# Recognition of a Kingella DUF1311 protein by a minibinder

A phenylalanine stands on a helix of the DUF1311 domain-containing protein from Kingella, offering an aromatic ring beside a row of negatively charged aspartates. This surface is the target of a 93-residue minibinder.

Target sequence: MKKRATIALVFALIAGSAQANTPAAESEYDPRDYPKMTQCFNAAEQANNGILADFDAQDCYQDEISRQEKRMNAALAKLNARKPAQKAQLKREQARWLNKRKADSDKEFEGPATNGYGVMLKMTADRADALEKRLAR

Starting binder: MSFFKTEPKELTISEVEKYLEAYIKKATNPELKKDLENLLLQARRLKKTGFDKKVSDDDGSLEGTGKILTDEERKERRAKAIVKELRELAEKL

Predicted structure:
């Protein structure tokens, strides 16, 4: 069911062959496991008679996005403190990134909401990863 | 059926529960009754979080916006969806 496409974001890493030899490496799949989000899906399903309601799935996605935003914001704060010469550039980069995240997710929010949150999750986790790598350099 | 047409535009979850309990007693279609009971479960789950503000189903401002919602905004979104479904199910009585 397309409403569970965001659960399938985790499961689609397993079963993406329906795309007729399209290189899976170029797909927008998020290869990361999100165990707390999986636990959230399972708990919500259990609390709702074995049915994962759409707004429960959306909340589970938002919880994970918030965790990734905390990672991202912590890395930003550390970069600002340790590399102050980059602060103005980083602020402009972050503003452009936020605009791009909104544009990409808005396009997906035209369909099932969990597709939009899935894009937000992947982009936010990617950004957090990138900033943490930048901080380590 | 004048009562359903005169429902307040805004409802609390406590009021939704009362309507659902009444509609479950009135429903003769087993599938409709099951849908009403599932919605009652959802309303009770939301009420346990402490949320019982008045909401209207005619404001989609939180739905599908790409916005990361605060906990309170999430509860409001759930409440609006519950009110919307209550009205849709009531039309099937």

All structures here are predictions, and changes in binding are computed from them rather than measured. Each round mutates the working design, the best binder so far, and is compared with it.

## 1. Q42K + R74P + R78Q

The binder's Gln42 and Arg78 lie against target Phe55. Arg78 also forms salt bridges to target Asp56 and Asp59, while binder Arg74 pairs with Asp63.

The predicted effect is strongly negative, and no reliable complex emerges. Lost charge pairing is a likely cause, and proline may also distort the binder's third helix.

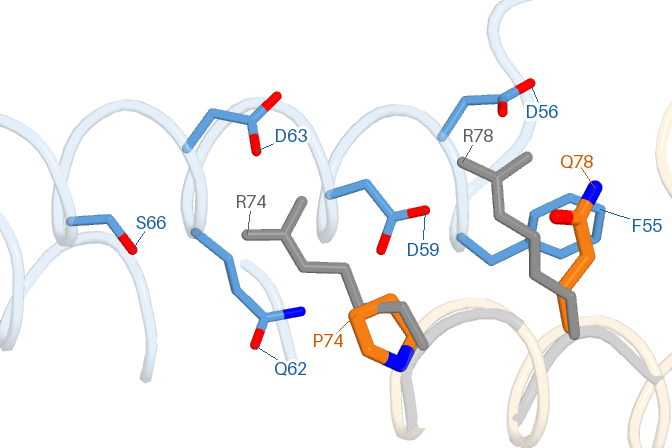
R74P + R78Q overlaid on the earlier pose near target Phe55, Asp56, Asp59 and Asp63, with old side chains gray, new ones orange and target residues blue. Here and below, any dashes link polar atoms that lie close in one sampled model; the text goes by what most predictions agree on, which may be fewer bonds.

## 2. G64R + I68T

Both positions lie in the binder loop preceding the third helix. Gly64 grazes target Phe109, and Ile68 rests on target Ile65 and Met120.

Predicted binding is essentially unchanged, and the pair is not kept. Arg64 lies against Phe109 and hydrogen-bonds to its backbone, while Thr68 trades nonpolar contact for a hydrogen bond to target Glu69. Gains and losses may cancel.

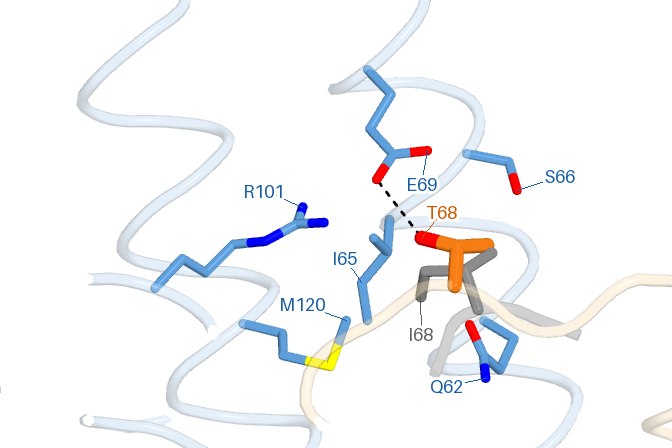
I68T with target Ile65, Glu69 and Met120.

## 3. G64V + R74H

Binder Gly64 only skims target Phe109, whereas Arg74 runs along target Asp59 and Gln62 to pair with Asp63.

The pair has a large negative predicted effect, leaving the binder's placement uncertain. Histidine, shorter and mostly neutral, probably cannot replace the salt bridge, though valine may contribute.

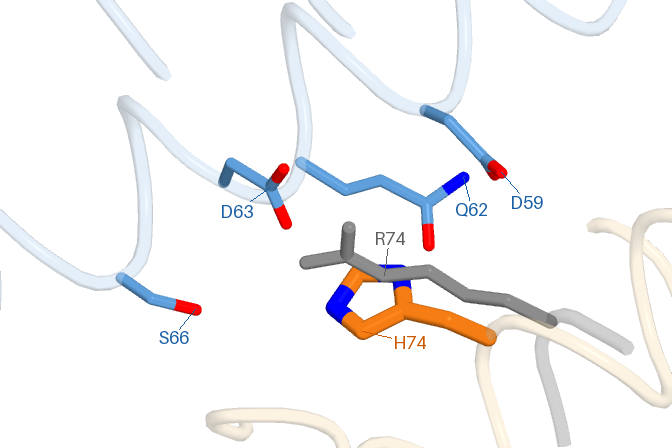
R74H with target Asp59, Gln62 and Asp63.

## 4. K67R + I68V

In the binder loop, Lys67 brushes target Gln62 and Tyr117, and Ile68 meets target Ile65 and Met120.

The predicted effect is neutral, so the starting design stays. Val68 retains Ile65, Arg67 makes only glancing contacts, and binder Gln42 gains a hydrogen bond to target Asn48. Conserving charge and nonpolar character seems sufficient here.

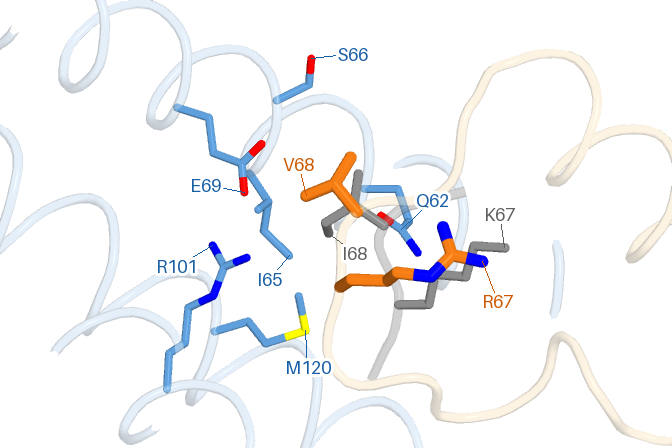
K67R + I68V with target Gln62, Ile65, Arg101 and Met120.

## 5. L41W + G66Y + R74N

Leu41, on the binder's second helix, leans on target Asn48. Binder Gly66 skirts target Ser105, Asp106, Phe109 and Met120, and Arg74 pairs with target Asp63.

Together the mutations have a strongly negative predicted effect, with no dependable binding mode. Asparagine lacks arginine's charge and reach, and the added rings could crowd the interface.

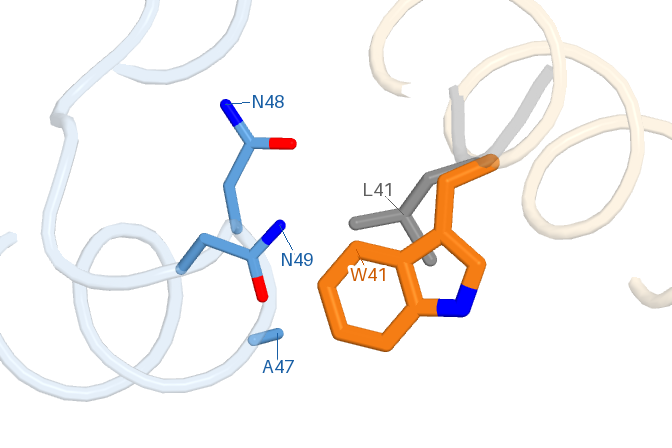
L41W overlaid on the earlier pose near target Ala47, Asn48 and Asn49.

## 6. R45Q + R77K + R78E

These binder arginines all face target aspartates: Arg45 pairs with Asp56, Arg77 with Asp59, and Arg78 with both. Arg77 also hydrogen-bonds to target Gln58 and Tyr117.

The predicted effect is sharply negative, and the binder cannot be placed with confidence. Glu78 would put acid against acid, a plausible penalty on top of the lost positive charges.

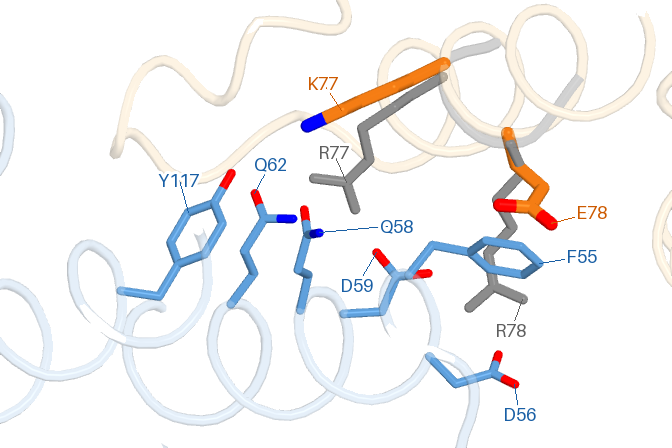
R77K + R78E overlaid on the earlier pose near target Asp56, Gln58, Asp59 and Tyr117.

## 7. G64A

This mutation adds a methyl group to binder Gly64, at the fringe of target Phe109.

The predicted effect is positive, and G64A enters the working design. Ala64 now sits against the ring, binder Ile68 gains contact with target Gln62, and binder Arg74 adds a salt bridge to target Asp59. The methyl probably fills a small gap and may steady the loop.

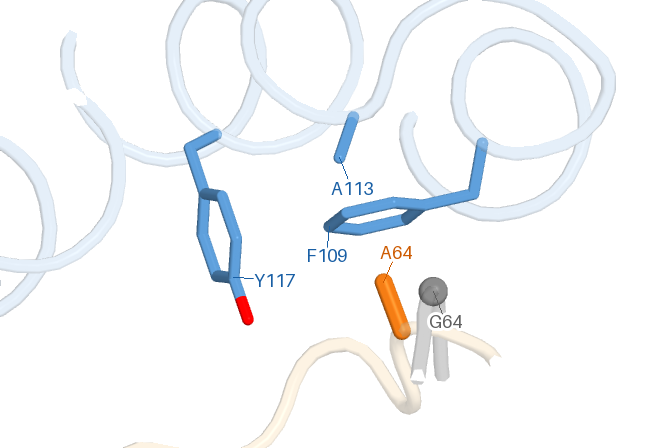
G64A with target Phe109, Ala113 and Tyr117.

## 8. R45Y + G66Y + R74Q

Binder Arg45 touches target Ala47 and pairs with Asp56. Gly66 skims target Phe109, Tyr117 and Met120, and Arg74 bridges target Asp59 and Asp63.

A large negative effect is predicted, without a trustworthy complex. Tyrosine and glutamine can donate hydrogen bonds, but their lack of charge probably suits this acidic surface poorly.

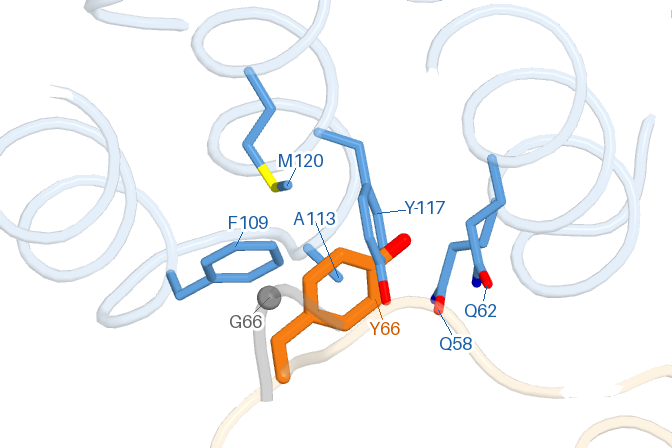
G66Y overlaid on the earlier pose near target Phe109, Tyr117 and Met120.

## 9. R45E + K67E + R78F

Binder Arg45 and Arg78 share target Asp56, with Arg78 also engaging Phe55 and Asp59. Lys67 lightly meets target Gln62 and Tyr117.

The predicted effect is heavily negative, and no convincing arrangement appears. Phenylalanine could in principle stack on Phe55, but the overall swing toward negative charge likely outweighs any such benefit.

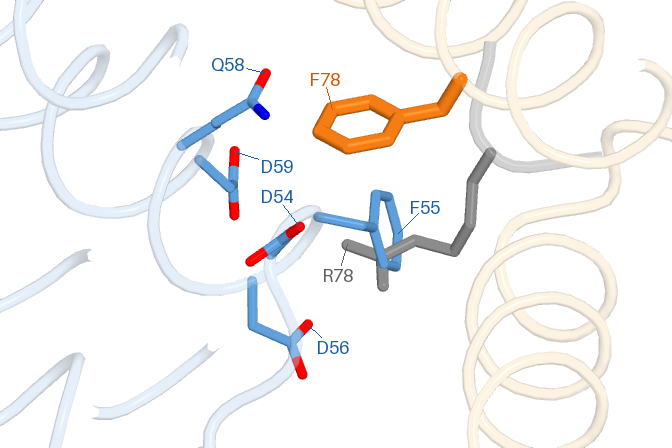
R78F with target Phe55, Asp56 and Asp59.

## 10. R74M

Only binder Arg74 changes, the residue lying along target Gln62 and bridging Asp59 and Asp63.

Even alone, the mutation has a strongly negative predicted effect and leaves no reliable pose. Methionine is long and flexible but uncharged, which points to arginine's guanidinium group as the essential feature. Its loss could suffice to explain the earlier rounds that replace Arg74.

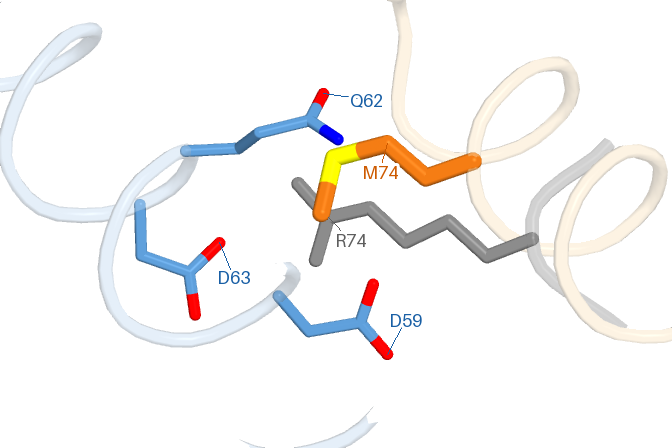
R74M with target Asp59, Gln62 and Asp63.

## 11. K25E

Lys25, on the binder's first helix, has no persistent contact with the target.

The prediction hardly moves, and the mutation is set aside. Glu25 makes no lasting contact either, so the reversed charge is probably too remote to matter.

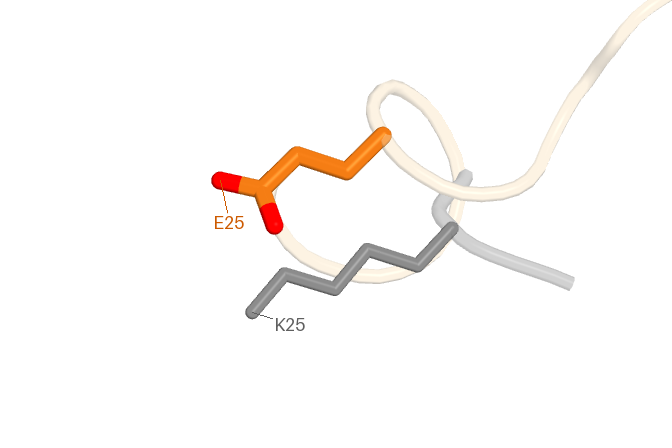
K25E, with no target residue near enough to draw.

## 12. R77M

In the working design, binder Arg77 rests on target Phe55 and hydrogen-bonds to Gln58.

The predicted effect is neutral, and arginine stays. Met77 merely brushes Phe55, and binder Arg74 loses its hold on target Asp59. The substitution so costly at position 74 is tolerated here, suggesting that these particular contacts contribute little.

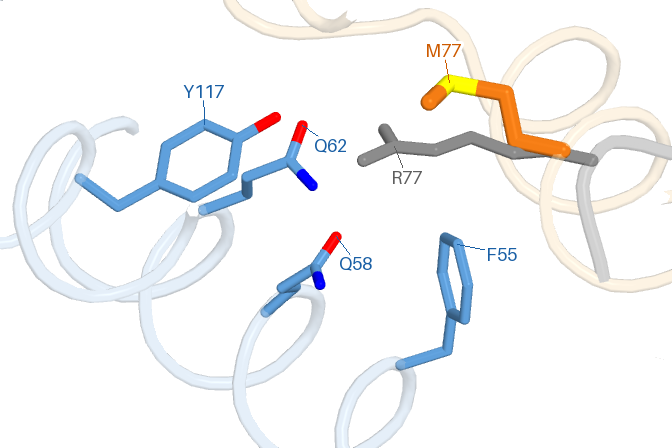
R77M with target Phe55, Gln58 and Tyr117.

## 13. G66I

Gly66 of the binder loop passes lightly over target Phe109, Tyr117 and Met120.

Isoleucine has a negative predicted effect. Despite the nonpolar partners on offer, it finds no steady contact. A branched side chain may disfavor a loop shape that glycine adopts easily.

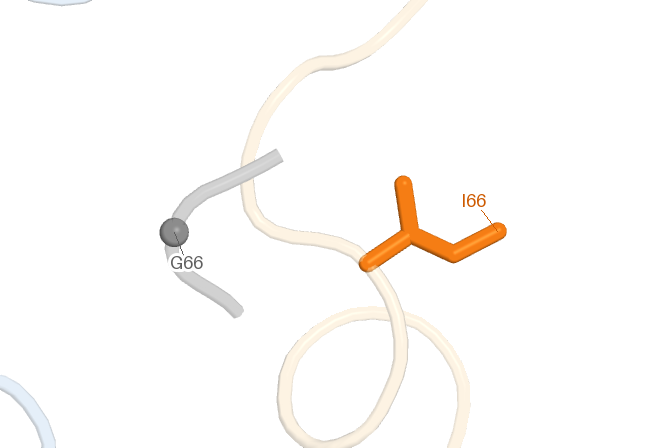
G66I with the old binder overlaid on the new pose and no target residue near enough to draw.

## 14. L62I + E63K

Neither Leu62 nor Glu63, both in the binder loop, touches the target consistently.

The predicted effect is positive, and both mutations join the working design. Ile62 grazes target Phe55, Lys63 grazes target Phe109, and binder Ala64 gains target Tyr117, although binder Arg74 loses its bridge to Asp59. Better charge complementarity or a reseated loop could be responsible, but neither mutation is tested alone.

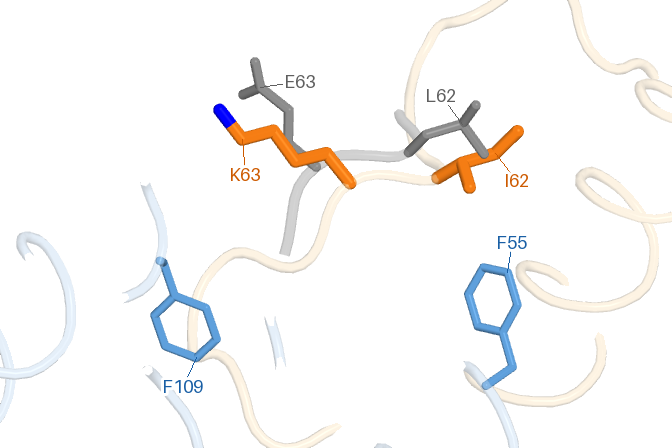
L62I + E63K with target Phe55 and Phe109.

## 15. R45E + A64R + R74Q

Binder Arg45 and Arg74 pair with target Asp56 and Asp63 respectively, while Ala64 nestles against target Phe109 and Tyr117.

The combination is strongly negative in its predicted effect, with no credible docking. Losing Arg74 is probably enough, and Glu45 may add repulsion from Asp56.

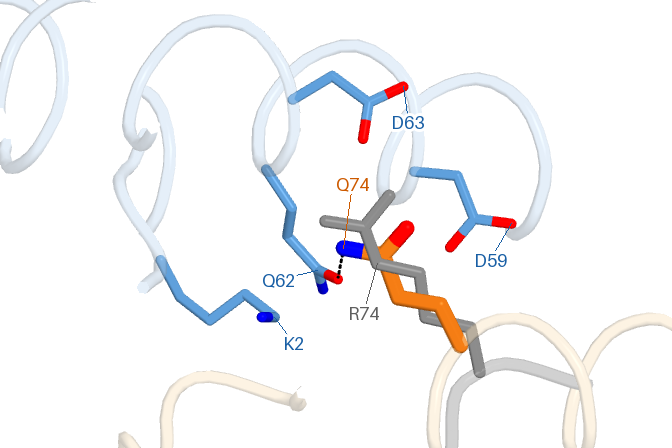
R74Q with target Asp59, Gln62 and Asp63.

## 16. K25E + N38G + T70N

Asn38, on the binder's second helix, just reaches target Asn49. Binder Lys25 and the loop residue Thr70 make no lasting target contact.

A positive effect is predicted, and all three mutations are carried forward. None of the new residues touches the target steadily, so their contacts do not explain the gain. K25E alone is neutral in round 11, hinting that the other mutations or the combination matter.

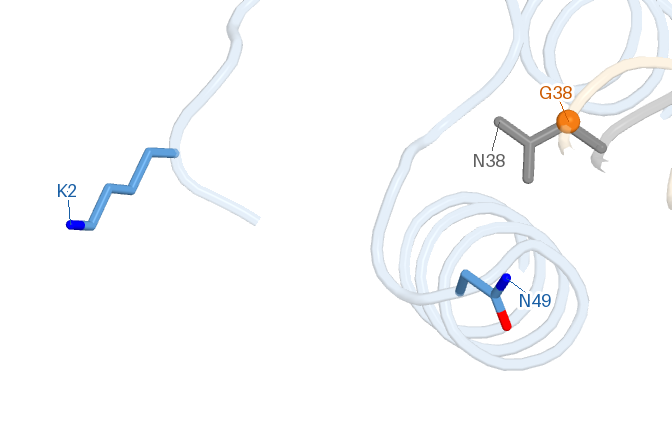
N38G with target Lys2 and Asn49.

## 17. R74Y

In this working design, binder Arg74 again bridges both target Asp59 and Asp63 while lying along Gln62.

The predicted effect is strongly negative, and the pose becomes uncertain. An aromatic ring with a hydroxyl appears no better than methionine at standing in for a flexible cation.

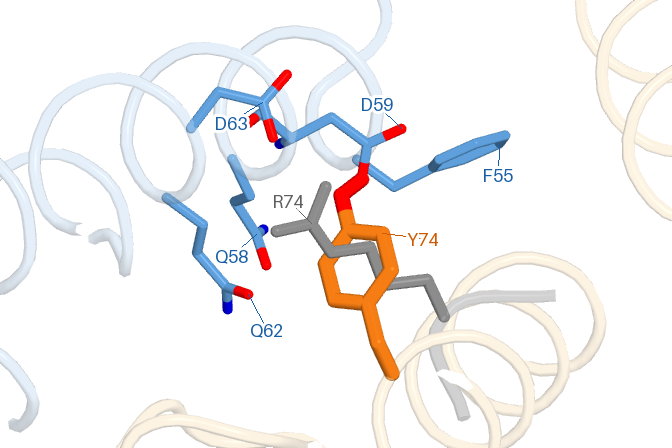
R74Y with target Phe55, Asp59, Gln62 and Asp63.

## 18. K63Y + A64R + R74Y

Binder Lys63 skims target Phe109, Ala64 sits against target Phe109 and Tyr117, and Arg74 holds target Asp59 and Asp63.

Again the predicted effect is large and negative, with no settled complex. The loop mutations fail to rescue R74Y, whose penalty likely masks their own influence.

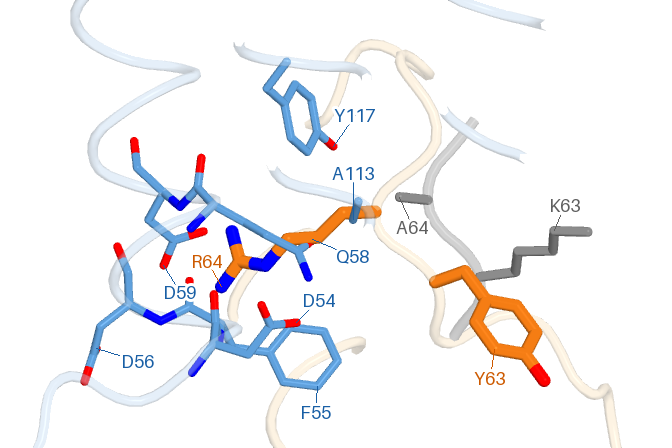
K63Y + A64R overlaid on the earlier pose near target Phe55, Gln58 and Tyr117.

## 19. L41K + K67Q

Binder Leu41 lies against Asn48 and Asn49 in a target loop, and Lys67 brushes target Gln62 and Tyr117.

The pair's predicted effect is strongly negative. Gln67 keeps the same faint contacts, but Lys41 loses its footing and binder Arg45 slips off target Ala47. Lost leucine packing is the likelier cause, though removing the charge at position 67 may contribute.

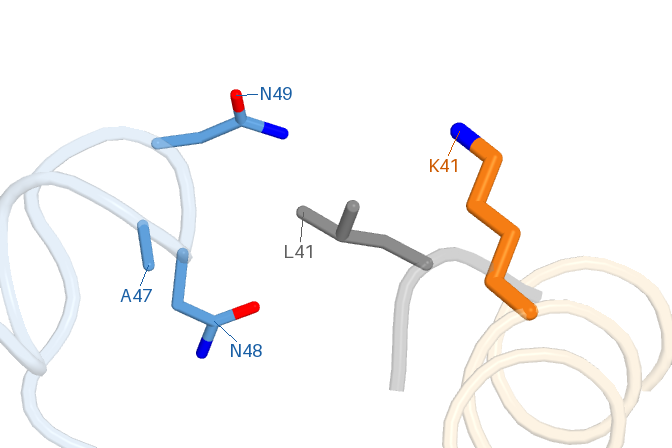
L41K with target Ala47, Asn48 and Asn49.

## The final design

The best design is that of round 16, carrying K25E + N38G + L62I + E63K + G64A + T70N. Relative to the start, the predicted effect is strongly positive, and the interface is modelled with confidence.

Final binder: MSFFKTEPKELTISEVEKYLEAYIEKATNPELKKDLEGLLLQARRLKKTGFDKKVSDDDGSIKATGKILNDEERKERRAKAIVKELRELAEKL

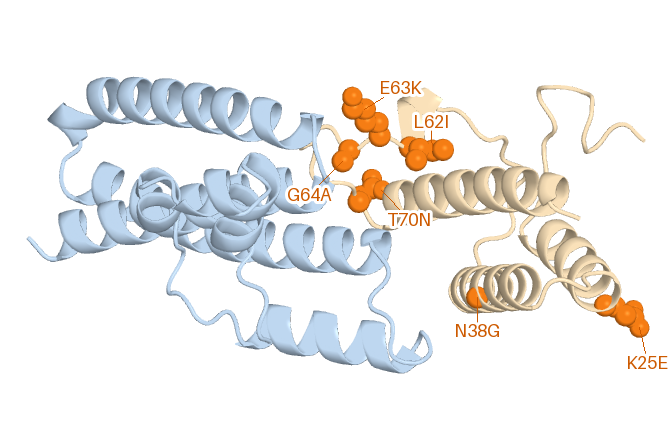
The final complex, with the target pale blue, the binder pale orange and side chains that differ from the start as orange spheres.

## What this target wants from a binder

The predictions favor arginines facing the target's aspartates. Binder Arg74, paired with target Asp59 and Asp63, is the clearest case, since every variant lacking it fares far worse. Binder Arg45 and Arg78 engage target Asp56 and look worth keeping, although neither is changed alone. Binder Arg77, Arg78 and Ala81 cover target Phe55, with position 77 also accepting methionine.

Around this charged core, the predictions favor compact nonpolar binder residues: alanine at 64 against target Phe109 and Tyr117, isoleucine or valine at 68 against target Ile65, and probably leucine at 41 against target Asn48 and Asn49. Binder Ile62 with Lys63 is favored as a pair, and Glu25, Gly38 and Asn70 as a set. The changes to avoid are replacing binder Arg74, putting a bulky residue such as isoleucine at binder position 66 and, by inference, turning acidic side chains toward the aspartates.